# Shaping a nanobody against Theileria parva TCTP

The target was the translationally-controlled tumor protein (TCTP) homolog from the cattle parasite Theileria parva. The site lay mainly on two of its loops, which offered exposed backbone for hydrogen bonding and a mix of hydrophobic, polar and acidic side chains.

Target sequence: MKVYKDLYSNDEVCSDAYDHHDPFDNADLSSVAFEVKTSKVPKGEEDYGIGYNDEEGADQMNVDPNVEMVVDVVDKFGLQSLSLTKKDYSSYIRKYIQRLVATLQEKNPERVEPFKTTVSDFVKHVLANFEDFEFYVGESLDYEAGLVYAYYKGEEVSPRLVFLKDGLVEERY

Starting nanobody: ELQLVESGGGLVQAGGSLTVSCAASGRTFSNFNMGWSRQAPGKERELVAGITYKGIEAYADSVKGRFTISRDNAKNTLYLQMNSLKPEDTAMYYCAAVEYTESGKMSDAEFQYWGQGTQVTVSG

Here is the predicted structure of the unmutated complex.
């Protein structure tokens, strides 16, 4: 089992228990990012009550109002919501990419040019669709570390989460 | 030395609203990342909202959409607007601060200055 930690904060933000998809259904961006489909699940220690096991609740997208529902990845890894304006994000991402490039130049210099080319397209996509995104950070609230990018695909009721690969470190148990 | 004093706590009915304030003195707090942490009886203290020295807001998932953190650097004052209050929000609310340096972290472990707290009690 692999856990993905933020390179700079050391927060655990995802694991290989969640299948990776092409970010935004765009295979061209897969070299810099992966996407995870989340689910709404009952909150941990709290009793589910009579929620999803009830056959009367099988109608469509009925949510049992007595059950607290959370986004599985957000709850599992203690991800924290971060409110950013477009200006805030633009300032943040320029610094963050410069920091990643510096790290790559030291550790894996041949990765630098492919990273810079593709991540530019990733950032353009986020900026062009900025109002569709919500942002999270890891449990330590390090607002200068990597973001988790959230958006809703189609009519899905739980967000897709997108992670920049070069800002993550894999750690095996 | 930065000193922090909270005010505005009280008793409120479930579903109600309340604003708590934190006055900072001794230093300008404009270079500080600020936060509100709360501690309910028998529980560990938890950060519920943070705001960076540049005004970027962060929220625990449990209060997202209900609480709003803000700062007024001219008045050296931090605010927490709490709406749709629940009995589970009952706690002592602490103002906290850390001077921005090399890390952007705003967790309880990083805060250097703490107020004495203001009690918020949600009944019903």
């Amino acid at each position: 089992m692999k856990v993905y930690k933020d390179l700079y904060s050391n927060d655990e933000v995802c694991s290989d228990a969640y299948d990776h998809h092409d970010p935004f259904d765009n295979a061209d961006l897969s070299s810099v990012a992966f996407e995870v489909k989340t689910s709404k699940v009952p909150k941990g220690e709290e009793d589910y009550g009579i929620g999803y096991n009830d056959e009367e609740g099988a109608d469509q997208m009925n949510v049992d109002p007595n059950v607290e529902m959370v986004v599985d990845v957000v709850d599992k890894f203690g991800l924290q919501s971060l409110s950013l304006t477009k200006k805030d994000y633009s300032s943040y991402i320029r610094k963050y990419i410069q920091r990643l490039v510096a790290t790559l130049q030291e550790k894996n210099p041949e990765r630098v040019e492919p990273f810079k080319t593709t991540v530019s397209d990733f950032v353009k996509h986020v900026l062009a669709n900025f109002e569709d995104f919500e942002f999270y950070v890891g449990e330590s609230l390090d607002y200068e570390a990597g973001l988790v990018y959230a958006y809703y695909k189609g009519e899905e009721v739980s967000p897709r989460l997108v992670f920049l690969k070069d800002g993550l470190v894999e750690e095996r148990y | 030395e930065l000193q922090l004093v909270e005010s505005g706590g009280g008793l409120v009915q479930a579903g109600g609203s309340l604003t708590v304030s934190c006055a900072a003195s001794g230093r300008t707090f404009s270079n500080f990342n600020m936060g509100w942490s709360r501690q309910a009886p028998g529980k560990e203290r938890e950060l519920v909202a943070g705001i960076t020295y540049k005004g970027i807001e962060a929220y625990a998932d449990s209060v997202k959409g209900r609480f709003t953190i803000s700062r007024d650097n001219a008045k050296n004052t931090l605010y927490l607007q709490m709406n749709s209050l629940k009995p589970e929000d009952t706690a002592m609310y602490y103002c906290a601060a850390v001077e921005y340096t090399e890390s952007g972290k705003m967790s309880d472990a990083e805060f250097q200055y703490w107020g004495q707290g203001t009690q918020v009690t949600v009944s019903g």

All structures and binding effects here were computed, and only experiments could confirm them. Numbering runs sequentially along each chain rather than following an antibody scheme. Each design was made from the best one so far, called the template.

Initially, the binder's CDR2 lay along one target loop, with Glu57 and Tyr59 forming backbone hydrogen bonds to target Ser83 and Ser81. On the other loop, target Leu141 met binder Leu47, Ala58 and Met106, while target Tyr143 rested against binder Thr52.

## Around target Tyr143 and Ser83

The predicted result for N33D/M34L/G104S was a neutral change, so the template stayed. In CDR1, Asp33 packed against and hydrogen-bonded to target Tyr143, which asparagine had only grazed. Binder Leu34 and Ser104 made no stable contact, and Lys105 lost its packing against target Ser9 and Ser140, perhaps offsetting the gain.

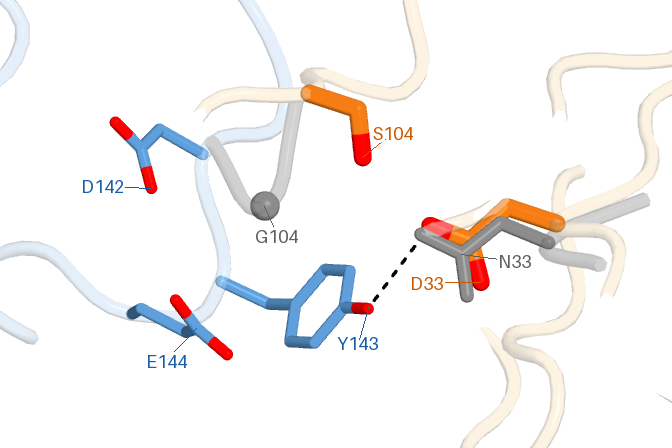
N33D and G104S are shown with target Asp142, Tyr143 and Glu144, with old side chains gray, new ones orange and target residues blue. Here and below, any dashes link polar atoms that lie close in one sampled model; the text counts only contacts that most of the models share.

The E57K/E102L variant was predicted to bind far worse. Binder Glu57 had held target Ser83 through its backbone, and Glu102 in CDR3 had only brushed target Glu144. The variant could not be placed reliably, so no new contacts explained the loss.

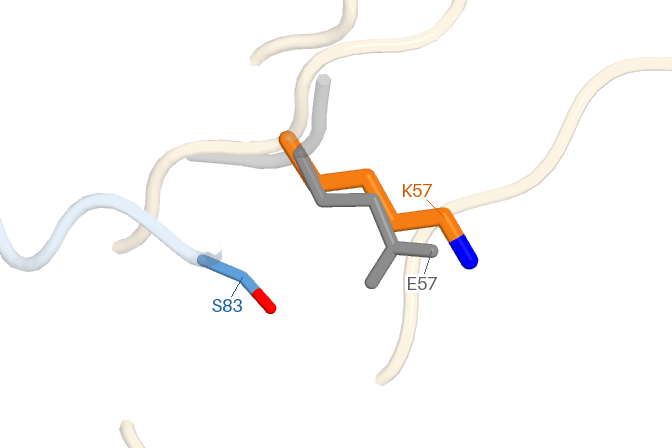
E57K is shown beside target Ser83.

Under E57T/K105R, modelled binding was far worse. In CDR3, Lys105 had hydrogen-bonded to the backbone of target Ser9 and lain against Ser9, Ser140 and Asp142. No trustworthy complex emerged, and the effect of the bulkier arginine could not be separated from that of the branched threonine.

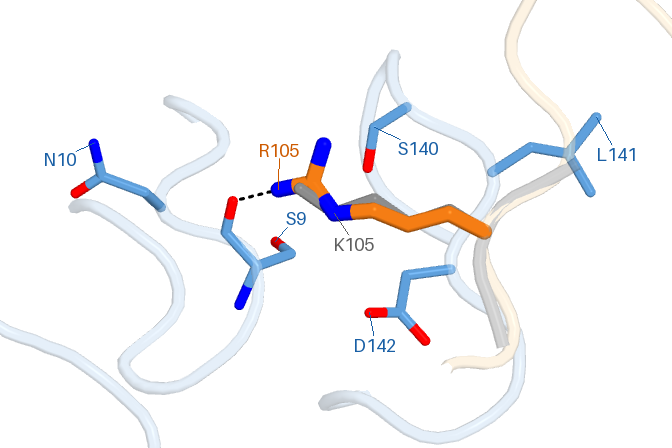
K105R is shown with target Ser9, Asn10, Ser140, Leu141 and Asp142.

## The surface around target Leu141

Consider T52M/A58F/Y100H, which greatly worsened predicted binding. Small binder residues Thr52 and Ala58 had sat against target Tyr143 and Leu141, while Tyr100 had hydrogen-bonded to target Glu144. Larger CDR2 side chains may have crowded the loop, but the binder's placement was too uncertain to tell.

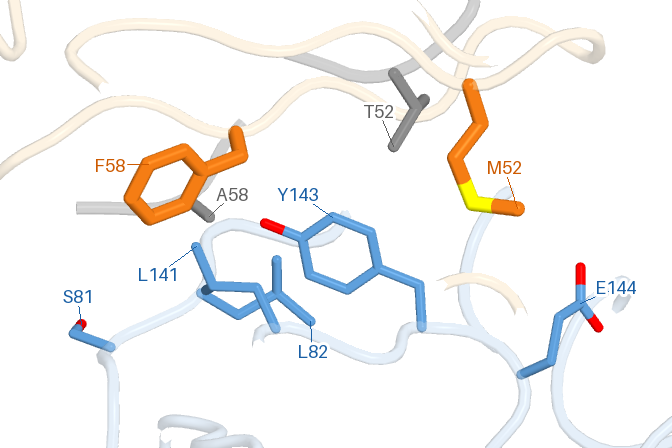
A58F and T52M are shown with target Ser81, Leu82, Leu141, Tyr143 and Glu144.

For E57T/A58Y/M106V, the computed verdict was a large setback. Binder Ala58 and Met106 had both touched target Leu141, and the variant found no dependable binding position. It shared an aromatic residue at 58 with one earlier setback and Thr57 with another, making both suspects.

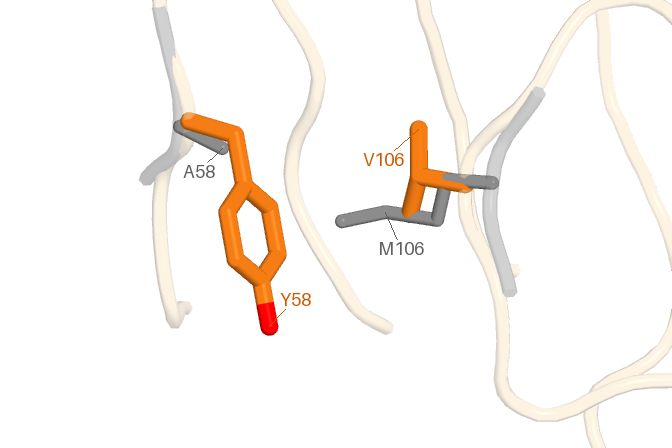
M106V and A58Y are shown with the old binder laid onto the new pose.

## CDR2 and CDR3 across the two loops

The E57K/S107G variant was expected to bind about as well as the template and was not kept. Binder Lys57 preserved the backbone bond to target Ser83, a bond that needs no particular side-chain charge, and position 107 still only skimmed target Ser140. Elsewhere, binder Asn33 and Asp61 gained hydrogen bonds, while Tyr100 let go of target Glu144.

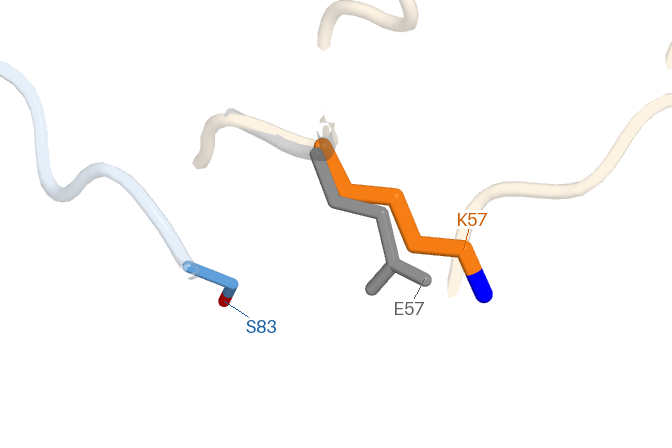
E57K is shown next to target Ser83.

Under S103H/M106Y, predicted binding was worse. Binder Met106 had packed against target Leu141, whereas the larger tyrosine lay against Asp142, Tyr143 and Glu144 in a shifted complex. Binder His103 made no lasting contact, and Tyr100 and Lys105 lost their hydrogen bonds. The ring's new contacts may have come at the expense of the overall fit.

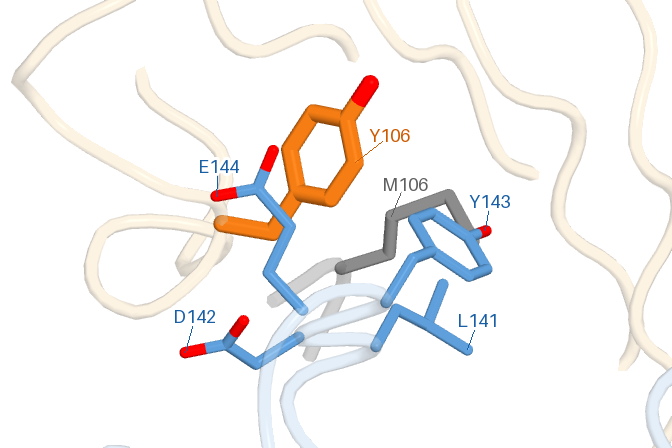
M106Y is shown with target Leu141 through Glu144, with the old binder laid onto the new pose.

Consider T52A/E57K, which improved modelled binding and became the template. Binder Ala52 still touched target Tyr143, and Lys57 kept the bond to target Ser83. The gains lay elsewhere: binder Ile56 reached target Tyr143, and the backbone of Gly104 bonded to target Asp142 and Glu144. A smaller residue at 52 may have let the loops settle together, although that mutation was never tested alone.

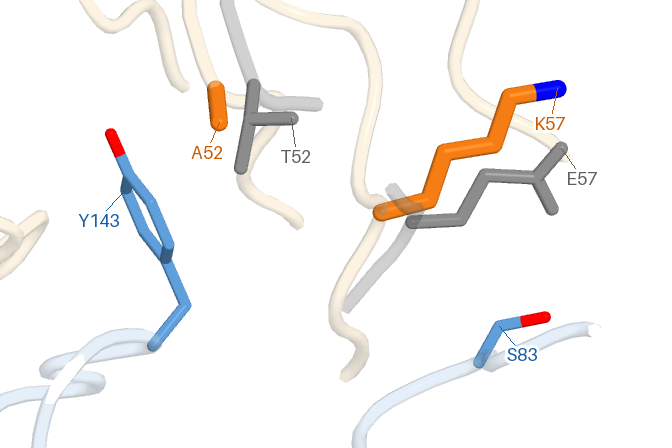
E57K and T52A are shown with target Ser83 and Tyr143.

## CDR3 along the loop from Ser140 to Glu144

The prediction for S107R was a neutral change, leaving the template in place. Binder Ser107 had by now formed a backbone bond with target Ser140, and arginine instead reached the backbone of target Glu139. Binder Met106 lost its packing against target Leu141, so the longer side chain seemed only to trade contacts.

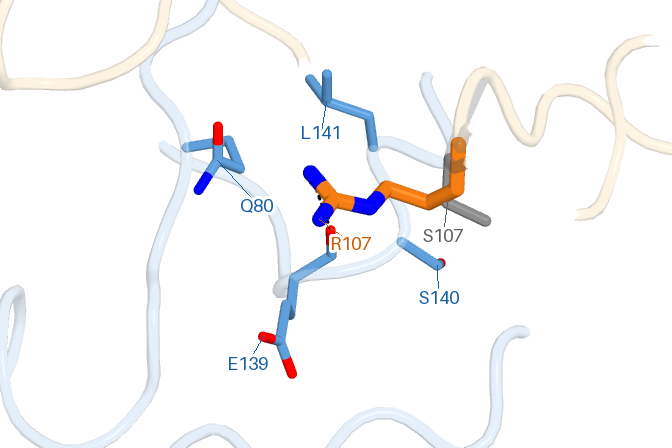
S107R is shown with target Gln80, Glu139, Ser140 and Leu141.

The M106L variant was computed to bind about the same and was set aside. Like methionine, leucine made a backbone bond to target Leu141 and packed against Tyr143, but it lacked the bond to Ser140. Target Leu141 also lost packing from binder positions 47, 58 and 106, perhaps balanced by gains such as a backbone bond between binder Gly104 and target Tyr143.

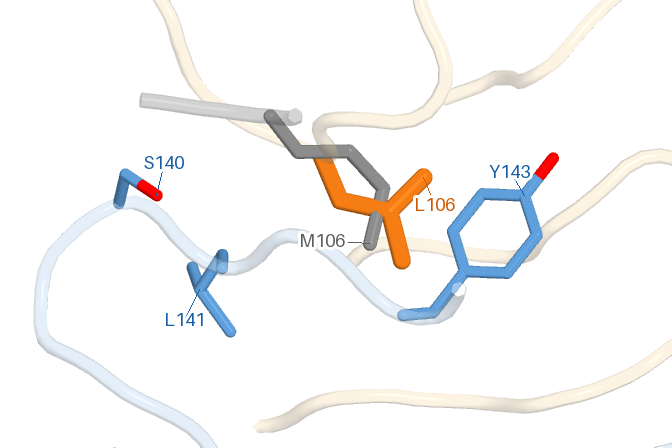
M106L is shown with target Ser140, Leu141 and Tyr143.

Under T28S/E102L/G104S, predicted binding was better, and all three mutations entered the template. Binder Gly104 had offered only backbone, whereas serine, with its small hydroxyl side chain, hydrogen-bonded to target Asp142, paired with the Tyr143 backbone and packed against Tyr143 and Glu144. Binder positions 28 and 102 had no stable contact before or after.

Ser104 was thus the likeliest contributor, though it was not isolated. It had made no such contacts in N33D/M34L/G104S, which suggested that its value depended on the surrounding sequence.

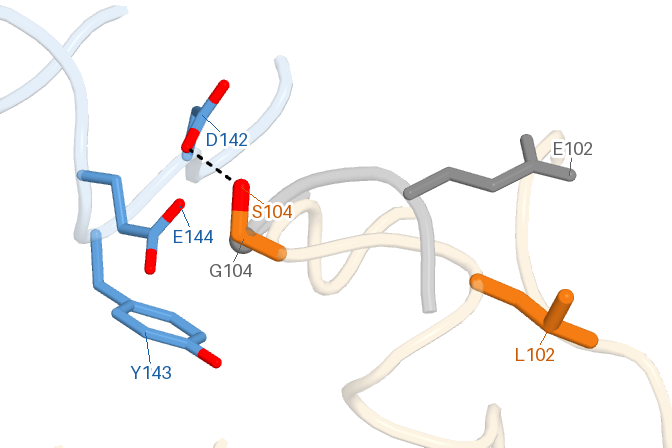
G104S and E102L are shown with target Asp142, Tyr143 and Glu144.

Consider S107Q, which left predicted binding about level and was not retained. Glutamine rested against target Ser140 just as serine had, finding no new partner for its longer side chain. Binder Tyr53 gained packing against target Tyr143, while Ile56 slipped from target Leu82 and Leu84.

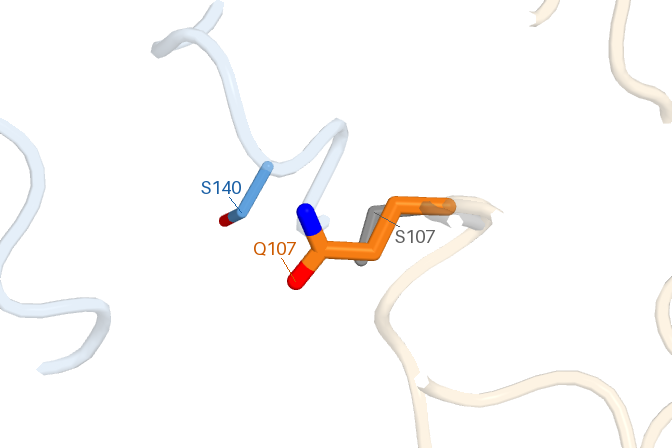
S107Q is shown beside target Ser140.

For K105R, the computed result was a setback. Arginine kept lysine's contacts with target Ser9, Ser140 and Asp142 and added a salt bridge to Asp142, while binder Ile56 lost touch with target Leu84. These contacts did not readily explain the decline. Exposed charges give up favorable interactions with water when they pair, so a new salt bridge need not be a net gain.

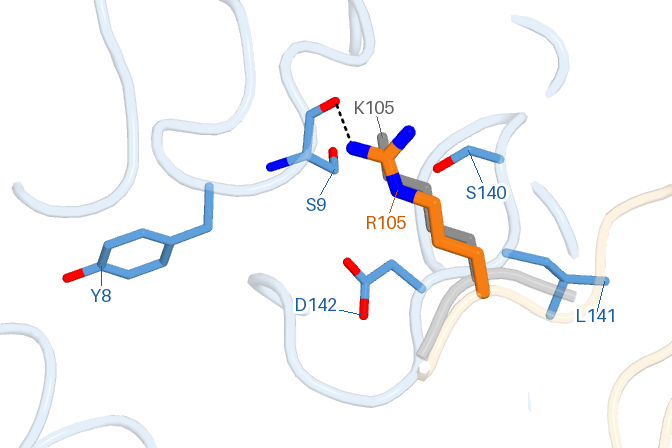
K105R is shown with target Tyr8, Ser9, Ser140, Leu141 and Asp142.

The K57T/K105R/A109S variant was predicted to bind far worse. Binder Arg105 again formed the salt bridge to target Asp142 but no longer packed against Ser140. Binder Thr57 kept the backbone bond to target Ser83, and position 109 remained without a stable contact. The drop exceeded that of K105R alone, implicating the added mutations. Thr57 was the stronger suspect, since every design containing it had fared very poorly.

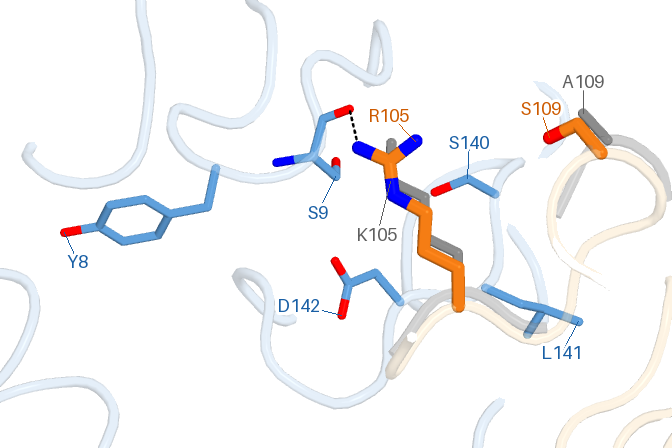
K105R and A109S are shown with target Tyr8, Ser9, Ser140, Leu141 and Asp142.

Under M106L, now made on the Ser104 template, modelled binding was better, and the mutation was carried forward. Leucine kept methionine's backbone bond to target Leu141 and, this time, its packing against both Leu141 and Tyr143. Target Ser81 gained a hydrogen bond from binder Lys64 and lost one from Tyr59. Leucine is less flexible than methionine and may have filled the same space at a lower cost in mobility, an advantage apparently realized only in this background.

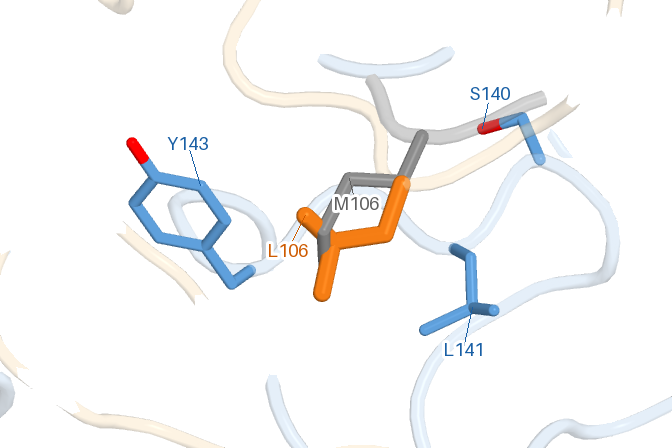
M106L is shown beside target Ser140, Leu141 and Tyr143.

Consider S107G, which left computed binding about the same and the template unchanged. Serine had only brushed target Ser140, and glycine only brushed Leu141. Together with the arginine and glutamine designs, this suggested that the side chain at binder position 107 mattered little.

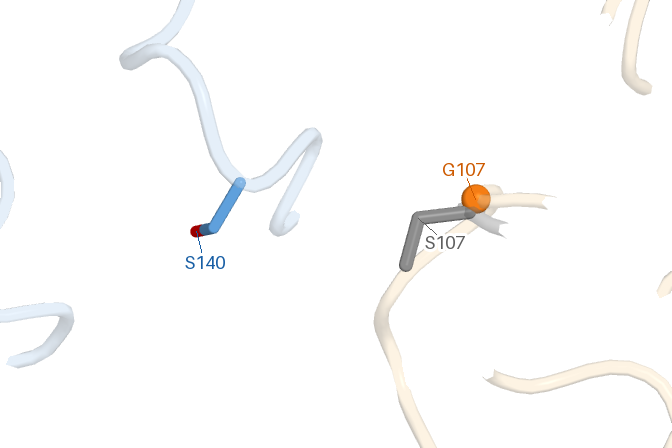
S107G is shown with target Ser140.

## CDR2 beside target Tyr143

The prediction for A52T/A109E/F111Y was a slight setback. Restored binder Thr52 packed against target Tyr143 as alanine had, and CDR3 positions 109 and 111 made no stable contact in either form. Contacts gained elsewhere, including a salt bridge from binder Lys64 to target Glu134, did not explain the dip. The result fitted a preference for alanine at 52 without proving one.

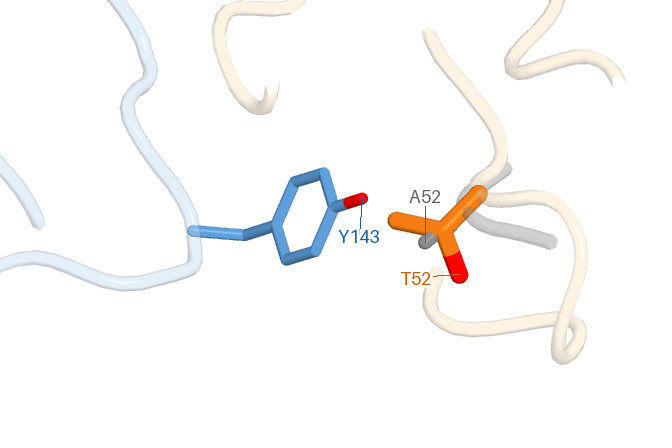
A52T is shown beside target Tyr143.

## The whole interface

The best design carried T28S/T52A/E57K/E102L/G104S/M106L. It was predicted to bind far better than the starting nanobody, with a confidently modelled interface. It included E57K/E102L, a pair that had fared very poorly on the starting sequence.

Final sequence: ELQLVESGGGLVQAGGSLTVSCAASGRSFSNFNMGWSRQAPGKERELVAGIAYKGIKAYADSVKGRFTISRDNAKNTLYLQMNSLKPEDTAMYYCAAVEYTLSSKLSDAEFQYWGQGTQVTVSG

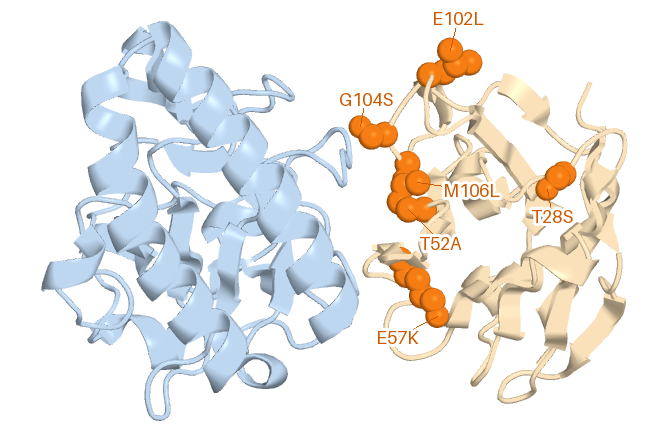
The final complex is shown with the target pale blue, the binder pale orange and side chains that differ from the start as orange spheres.

The predictions favored a binder that gripped the backbone of both target loops and fitted modest side chains around target Leu141 and Tyr143. In CDR2, that meant small residues at 52 and 58, hydrophobic Ile56 against target Leu82, and Lys57 pairing its backbone with target Ser83. Binder Asn33 and Tyr53 helped surround target Tyr143. In CDR3, the favored set was a small hydrogen-bonding serine at 104, lysine at 105 beside target Asp142, and hydrophobic leucine at 106, while position 107 tolerated varied side chains.

The predictions argued against arginine at 105 and, less directly because other mutations came along, against threonine at 57, a large residue at 52 and aromatic rings at 58 or 106. They also favored retesting conservative mutations once nearby residues had changed.